# A nanobody interface on a DNA polymerase beta domain

The surface covered by the binder ran from a leucine-rich helix, across a strand flanked by acidic side chains, to a polar loop and the helix beyond it. It belonged to the DNA polymerase beta domain protein region of Tolumonas auensis, and the binder was a nanobody (VHH) of 124 residues. All structures and binding outcomes described here were computed, not measured.

Target sequence: MKTDEKYGLPIQVVEQLKHIFRSEPRISKVILFGSRAKGNYRNGSDIDLCIEANALTLFDLLKLSDVIEELYLPWKVDLVLMHTIDNPELLKHIQRVGLEFFSSVDEIDETL

Starting nanobody: QVQLVESGGGLVQAGGSLKVSCAASGRTSGRLNRAWFRQAPGKEREFVSGISRSGSTYYADSVKGRFTISRDNTKNTVSLQMDSLKPEDTAVYYCAAGFATLYFNGSSRSYLYWGQGTQVTVSS

The two are predicted to dock like this:
Amino acid sequence: MKTDEKYGLPIQVVEQLKHIFRSEPRISKVILFGSRAKGNYRNGSDIDLCIEANALTLFDLLKLSDVIEELYLPWKVDLVLMHTIDNPELLKHIQRVGLEFFSSVDEIDETL
Amino acid sequence: QVQLVESGGGLVQAGGSLKVSCAASGRTSGRLNRAWFRQAPGKEREFVSGISRSGSTYYADSVKGRFTISRDNTKNTVSLQMDSLKPEDTAVYYCAAGFATLYFNGSSRSYLYWGQGTQVTVSS
Repeated sequence: MKTDEKYGLPIQVVEQLKHIFRSEPRISKVILFGSRAKGNYRNGSDIDLCIEANALTLFDLLKLSDVIEELYLPWKVDLVLMHTIDNPELLKHIQRVGLEFFSSVDEIDETL
Repeated sequence: QVQLVESGGGLVQAGGSLKVSCAASGRTSGRLNRAWFRQAPGKEREFVSGISRSGSTYYADSVKGRFTISRDNTKNTVSLQMDSLKPEDTAVYYCAAGFATLYFNGSSRSYLYWGQGTQVTVSS
């Protein structure tokens, strides 16, 4: 029977990650990129996430990473903080292939 | 906190080889991407090589085929084997740990922790 999946991940895992992001109000958006966004992932592929949060520091991101590690997921979740990216080719890549994984606006609107 | 300590720098003749190593301490160091940067006098710091937490390796074009990055999981150590060294490889080599993607030669602003650097000098 069909498995409920998104980005090649069980929907439960997607919702667990979104719950964590929802609890950090400084995050405005999270963008999936890399192989899972392009659709050429393997079962063990990383989950590559770009965090749009102008008020977060790398130390804050490390704390967020700690919370995610406590899920004990079988995939590595690689985080990058958008405002620390100064490579224009990486920014173009995220813009071209990135998929919105989480948005604080959409989560708020869904409760109305 | 993570501490990064470089070792293995020195003076070597052109065409020679040198290995630099970076030991990391601290509980969270295994969750970070690791990289080597270098800075020559009067130049901007530039990406040299990186290894992701999943083990994927990346190299700047100027060192590809000559340098090899590796990780020792038991010692939490990342090493850079540098072969066929040229005078233009002379620089202070820094190791870094952080949240940068390595596909696009990493962004130095995405690295949270930095070592103090180790000098590599290649004489002609």

Residues were numbered sequentially along each chain, not by an antibody scheme. At the outset, the binder's CDR3 loop laid Phe99, Leu112 and Tyr113 against the helix bearing target Leu62, while binder Phe104, Ser107, Arg109 and Ser110 engaged the stretch from target Thr84 to His93. Arg31 in CDR1 and Arg53 in CDR2 paired with acidic target residues. Each design was made from, and compared with, the best design so far, called the template.

## CDR3 and the helical patches

In this model, N105P appeared to leave the binder far worse at binding the target. Binder Asn105 had only grazed target Asn87, and the variant could not be placed reliably. With so little contact to lose, the likelier cause was proline's ring, which restricts the backbone and removes its amide hydrogen.

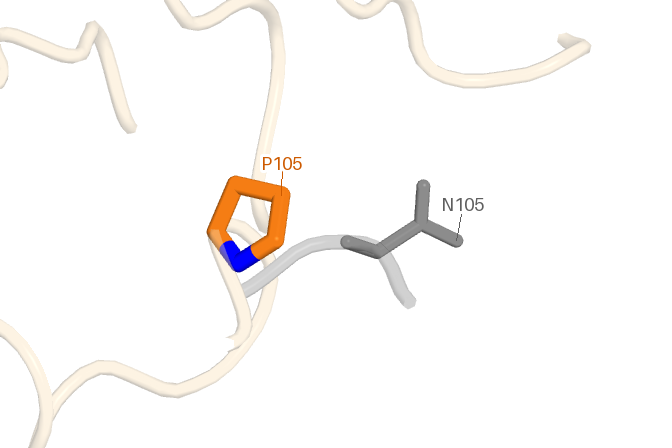
N105P laid onto the template's pose, with the old side chain gray and the new one orange; target residues, blue in close-ups, were too distant to draw. Only one of the repeated predictions is pictured each time, with dashes for its possible hydrogen bonds; the text goes by what most predictions agree on, which may be fewer bonds.

The pairing of F104L with Y111R was predicted to be strongly unfavorable. Binder Phe104 had rested against target Glu89, Leu90 and His93, whereas binder Tyr111 had merely brushed target Leu58. No dependable complex emerged, so the loss of the phenyl ring could not be separated from the arrival of a charge near a leucine.

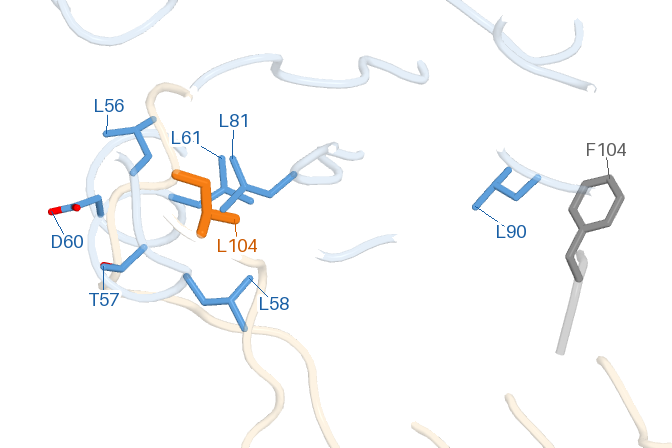
F104L superimposed on the template's pose, with target residues including Leu58, Leu61, Leu81 and Leu90.

Carrying F104L alone, the binder formed a predicted interaction that roughly matched that of the template, which was retained. Leucine kept the backbone hydrogen bond to target Asn87 and the packing against Glu89, but no longer reached Leu90 or His93. The ring therefore seemed dispensable, implicating Y111R, alone or in combination, in the preceding result.

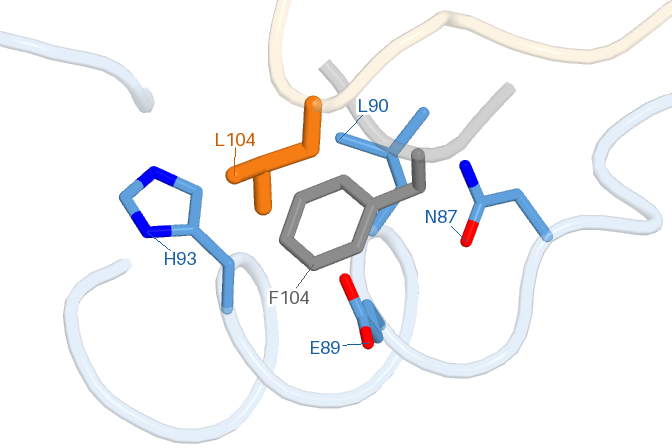
F104L beside target Asn87, Glu89, Leu90 and His93.

Together, F99K and R109L appeared to make the modelled binder much poorer at binding. Binder Phe99 had packed against target Leu61, Leu62, Ser65 and Leu79, and binder Arg109 had formed a salt bridge with target Asp86. The design lacked a trustworthy pose. Either a charge among leucines or the loss of the ion pair could have been responsible.

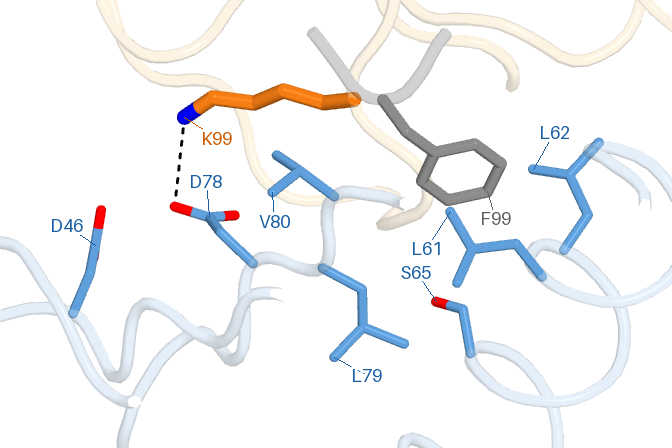
F99K with target residues including Leu61, Leu62, Ser65 and Leu79.

The swap R31W was computed to be highly unfavorable. Binder Arg31 had hydrogen-bonded to target Ser65, paired with Asp66 and lain against Glu69. With tryptophan, no binding arrangement was predicted with confidence, perhaps because a bulky, rigid ring suited this acidic part of the helix poorly.

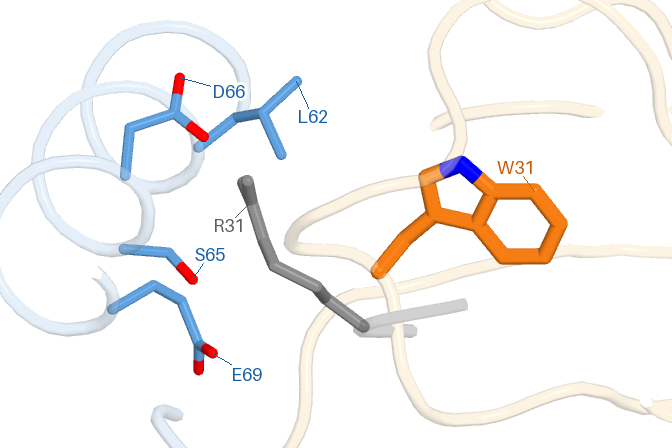
R31W laid onto the template's pose, near target Leu62, Ser65, Asp66 and Glu69.

## The target strand and its neighboring loops

With Y103M, the binder formed a stronger predicted interaction than the template did, and this design replaced it. Binder Tyr103 had made no consistent contact, whereas methionine packed against target Phe33. Its flexible, nonpolar chain may have settled onto that surface more readily than a rigid ring could.

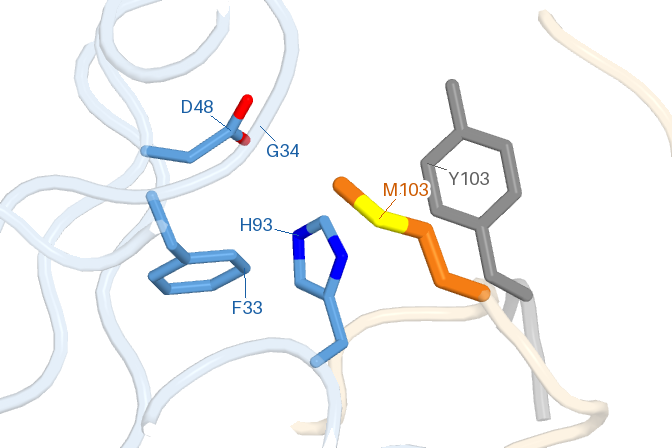
Y103M with target Phe33, Gly34, Asp48 and His93.

In the model, F99V appeared to leave the binder far better at binding, and it joined Y103M in the template. Valine still touched target Leu61, Leu62 and Ser65, but packing against Leu79 gave way to a hydrogen bond between backbones. Binder Ala100 also bonded to the backbone of target Leu79 and packed against Val80, while binder Arg53 regained a salt bridge with target Asp78. The smaller side chain plausibly let CDR3 draw close enough to pair with the strand, helped by valine's preference for an extended backbone.

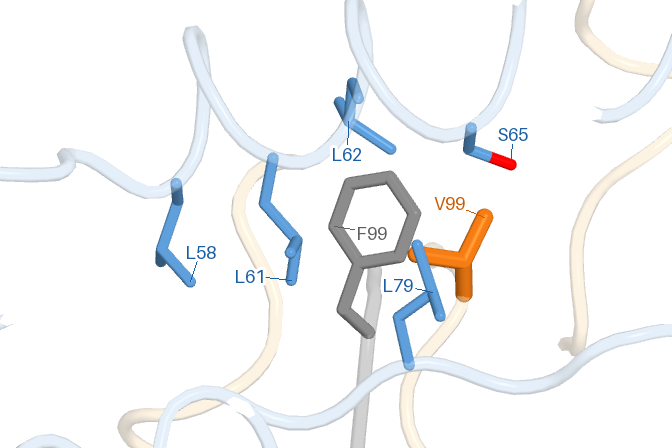
F99V among target Leu58, Leu61, Leu62, Ser65 and Leu79.

N105G had essentially no predicted effect and was not carried forward. Glycine, like asparagine, only skimmed target Asn87, although binder Ser108 lost a hydrogen bond to target Asp86. That the side chain could be removed supported the inference that proline had caused trouble through the backbone.

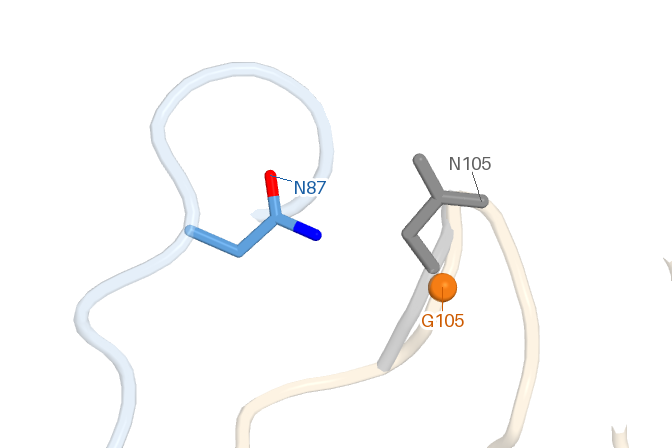
N105G next to target Asn87.

Carrying V99P and L112V, the binder was predicted to interact far more weakly than the template, and its placement became uncertain. Binder Val99 had paired with the backbone of target Leu79, and binder Leu112 had covered target Leu58, Phe59 and Leu62. Proline generally disrupts strand pairing, but the branched valine at position 112 might also have contributed.

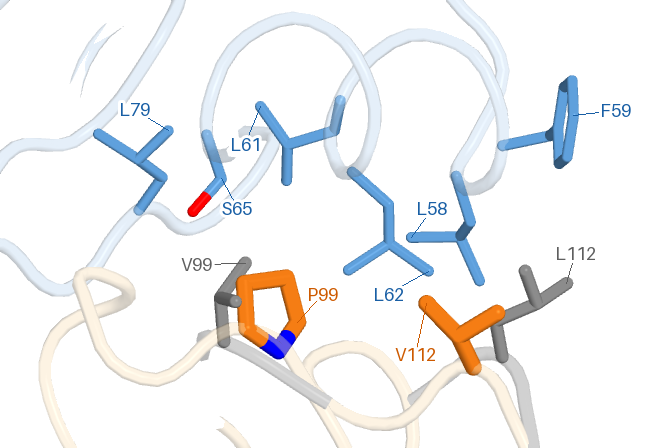
V99P and L112V overlaid on the template's pose, with target Leu58, Phe59, Leu61, Leu62, Ser65 and Leu79.

R109H appeared to leave the modelled binder no better or worse at binding, so the template kept arginine. Histidine gave up the salt bridge with target Asp86 and the packing against Thr84, but still lay against Asp86 and hydrogen-bonded to it through backbone and side chain. Hydrogen bonding could apparently stand in for the ion pair.

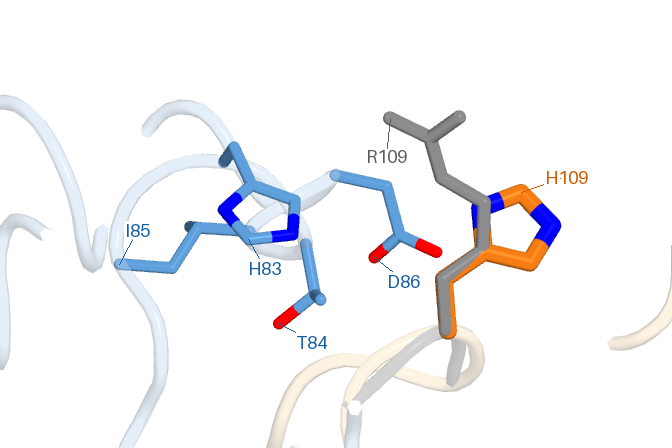
R109H alongside target His83, Thr84, Ile85 and Asp86.

The prediction for T101L was markedly unfavorable. Binder Thr101 had packed against target Phe33 and Leu90. Leucine kept the former contact but otherwise met target Asp48 and Asp78, poor partners for a hydrocarbon. Binder Val99 and Ala100 lost their backbone bonds to target Leu79, and binder Asn33 lost its hydrogen bond to target Asp78, suggesting that the larger residue had pushed the loop off the strand.

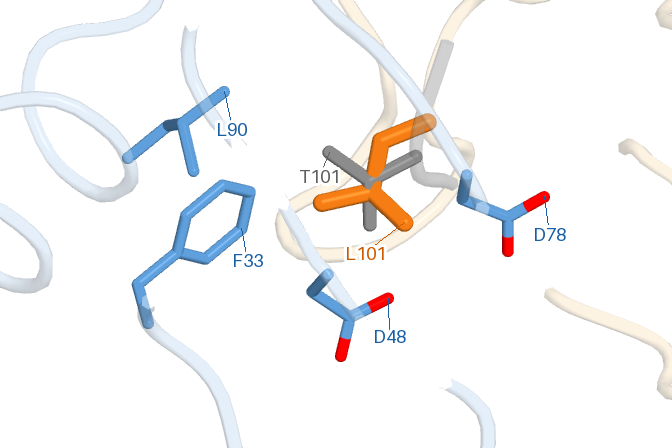
T101L with target Phe33, Asp48, Asp78 and Leu90.

With M103Y and S107G, the computed interaction was much weaker than the template's. The restored tyrosine kept the contacts that methionine by then made with target Gly34 and His93, and added Phe33. Glycine lost the serine's hydrogen bonds to target Thr84 and Asp86, and binder Ala100 let go of target Leu79 and Val80. Both the loop and strand contacts seemed to loosen, although neither swap could be singled out.

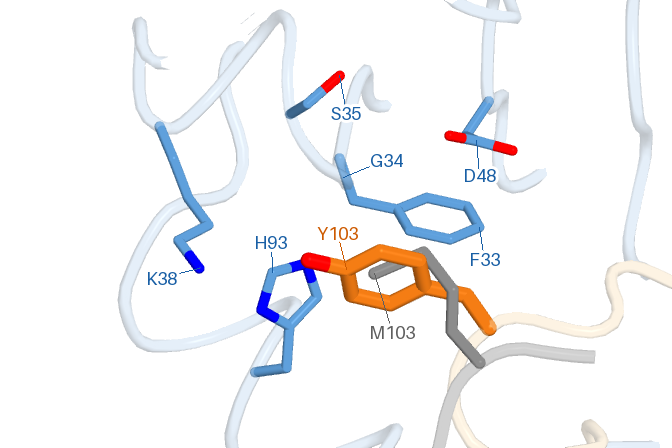
M103Y with target residues including Phe33, Gly34 and His93.

## CDR1 and the ends of CDR3

In this model, N33Y appeared to make the binder far worse at binding. Binder Asn33 had hydrogen-bonded to target Asp78, and the variant found no convincing pose. Tyrosine can also donate a hydrogen bond, but its hydroxyl sits much farther from the backbone, and its ring probably did not fit beside the strand.

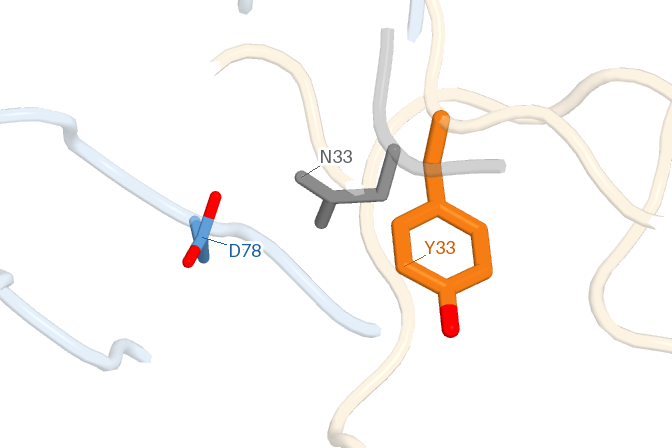
N33Y near target Asp78.

The combination of R31K and L112A was predicted to be favorable and became the template. Lysine made no lasting contact, giving up arginine's salt bridge with target Asp66 and its packing against Glu69. Alanine still touched target Leu58 and Leu62, while the contact with target Phe59 passed to binder Tyr113. Shrinking position 112 may have made room for that tyrosine, but neither swap was tested alone. The salt bridge seemed dispensable here, so the earlier tryptophan had more likely suffered from its bulk or lack of charge.

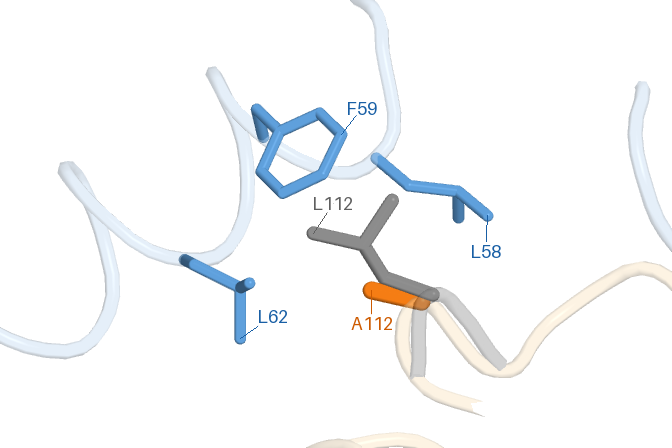
L112A facing target Leu58, Phe59 and Leu62.

Carrying N33F and T101W, the binder formed a far weaker predicted interaction than the template, with no reliable geometry. Phenylalanine could not reproduce the hydrogen bond from binder Asn33 to target Asp78, and tryptophan was much larger than the threonine that had fitted against target Phe33 and Leu90. Crowding at either site would have been consistent with the earlier single swaps.

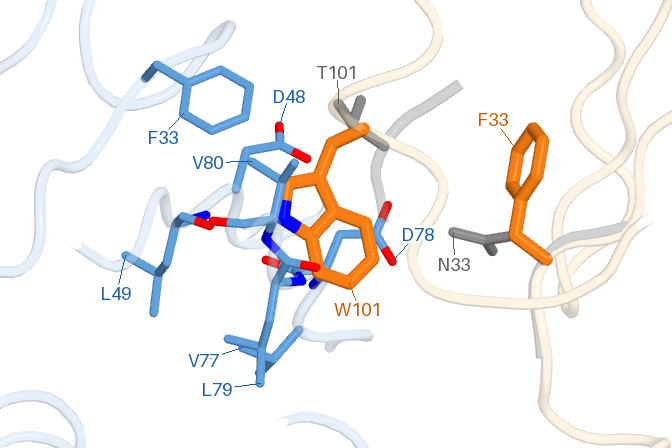
T101W and N33F laid onto the template's pose, with target residues including Phe33, Asp48, Asp78 and Val80.

## The polar loop and the leucine-rich helix

S107E was computed to be strongly unfavorable. Binder Ser107 had hydrogen-bonded to the backbone of target Thr84 and Asp86 and to the Asp86 side chain, while lying against Ile85. The variant could not be positioned with confidence. Glutamate was presumably too long for this niche, and it replaced a hydroxyl donor with a negative charge beside an aspartate.

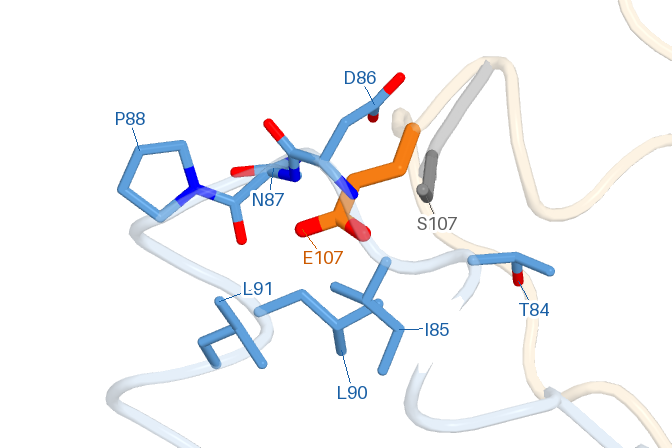
S107E superimposed on the template's pose, with target residues including Thr84, Ile85, Asp86 and Asn87.

L32G together with Y111N appeared to leave the modelled binder much worse at binding, and no credible complex resulted. Binder Leu32 and Tyr111 had made only glancing contact with target Leu62 and Leu58, respectively, so the contacts did not explain the loss. One or both may have supported the shape of the binder's own loops.

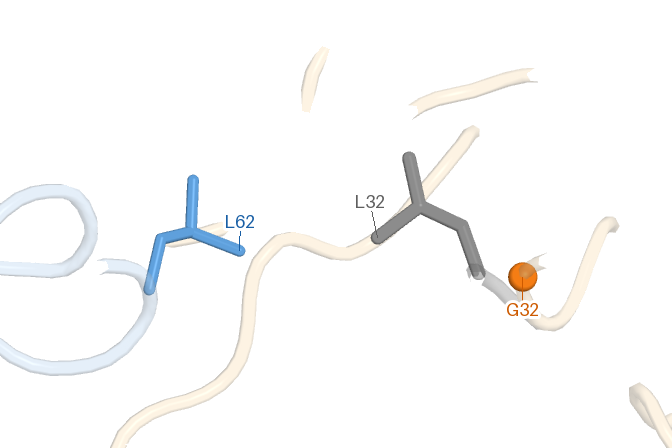
L32G overlaid on the template's pose, near target Leu62.

With V99Y, the predicted interaction was weaker than the template's. Tyrosine kept the backbone bond with target Leu79 but left Leu61, reaching Glu69 and hydrogen-bonding to Asp66. Farther along CDR3, binder Ser108 and Arg109 lost their hydrogen bonds to target Asp86. As with the original phenylalanine, an aromatic ring here seemed to seat the loop less well than valine did.

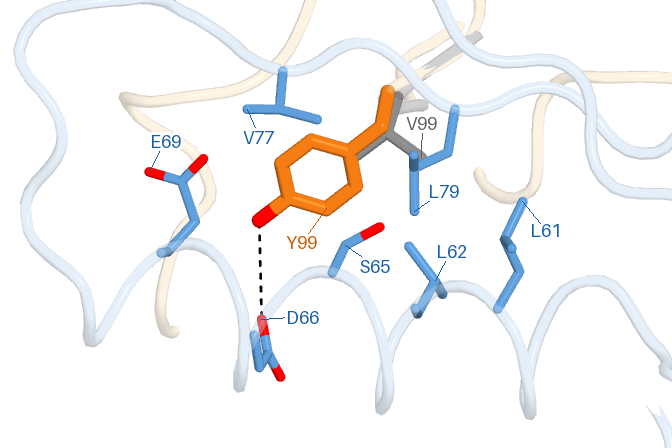
V99Y with target residues including Leu61, Leu62, Asp66, Glu69 and Leu79.

In the model, S107G alone appeared to leave the binder worse at binding. Glycine kept only a faint contact with target Asp86, and binder Ser108 and Arg109 also lost their hydrogen bonds to that residue, suggesting that the serine organized its neighbors. The decline was smaller than when M103Y had accompanied this swap, although the templates differed.

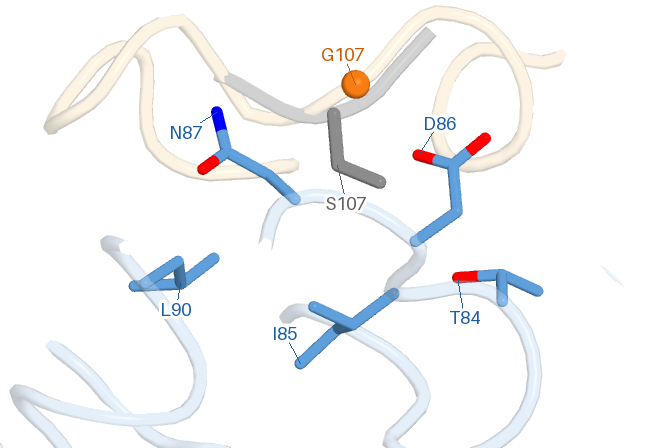
S107G beside target Thr84, Ile85, Asp86, Asn87 and Leu90.

## The interface as a whole

The best design carried R31K, F99V, Y103M and L112A. It was predicted to bind far better than the starting nanobody, and its interface was modelled with confidence.

Final nanobody: QVQLVESGGGLVQAGGSLKVSCAASGRTSGKLNRAWFRQAPGKEREFVSGISRSGSTYYADSVKGRFTISRDNTKNTVSLQMDSLKPEDTAVYYCAAGVATLMFNGSSRSYAYWGQGTQVTVSS

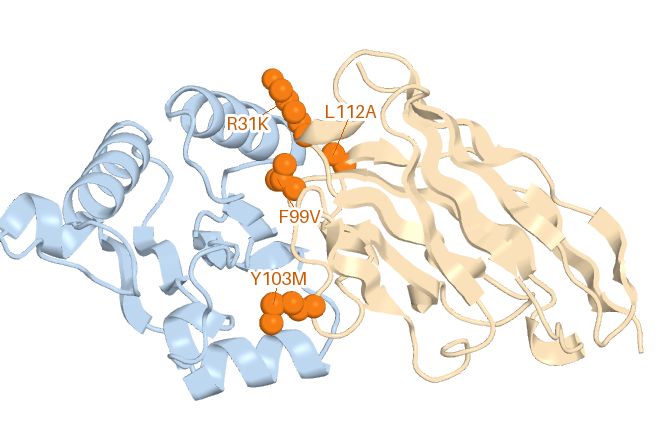
The final complex, with the target pale blue, the binder pale orange and the side chains that differed from the start as orange spheres.

The predictions favored a binder whose CDR3 backbone paired with the target strand at Leu79. That pairing ran through binder positions 99 and 100, with a compact, nonpolar valine at 99 giving the largest gain. Nearby, small polar side chains were preferred: binder Asn33 against target Asp78, and binder Thr101 against target Phe33 and Leu90. The other apparent anchor was the hydroxyl of binder Ser107, within a network of hydrogen bonds to the target loop from Thr84 to Asn87.

Around these anchors, binder Arg53 paired with target Glu69 and Asp78, though it was never varied. Flexible methionine was favored over tyrosine at binder position 103, and alanine at 112 was favored jointly with lysine at 31. Leucine at 104, glycine at 105 and histidine at 109 were tolerated without gain. The predictions argued against aromatic rings at binder positions 31, 33 and 99, added bulk at 101, proline at 105, and glycine or glutamate at 107. Paired swaps also advised caution with binder Leu32 and Tyr111, despite their slight contact with the target.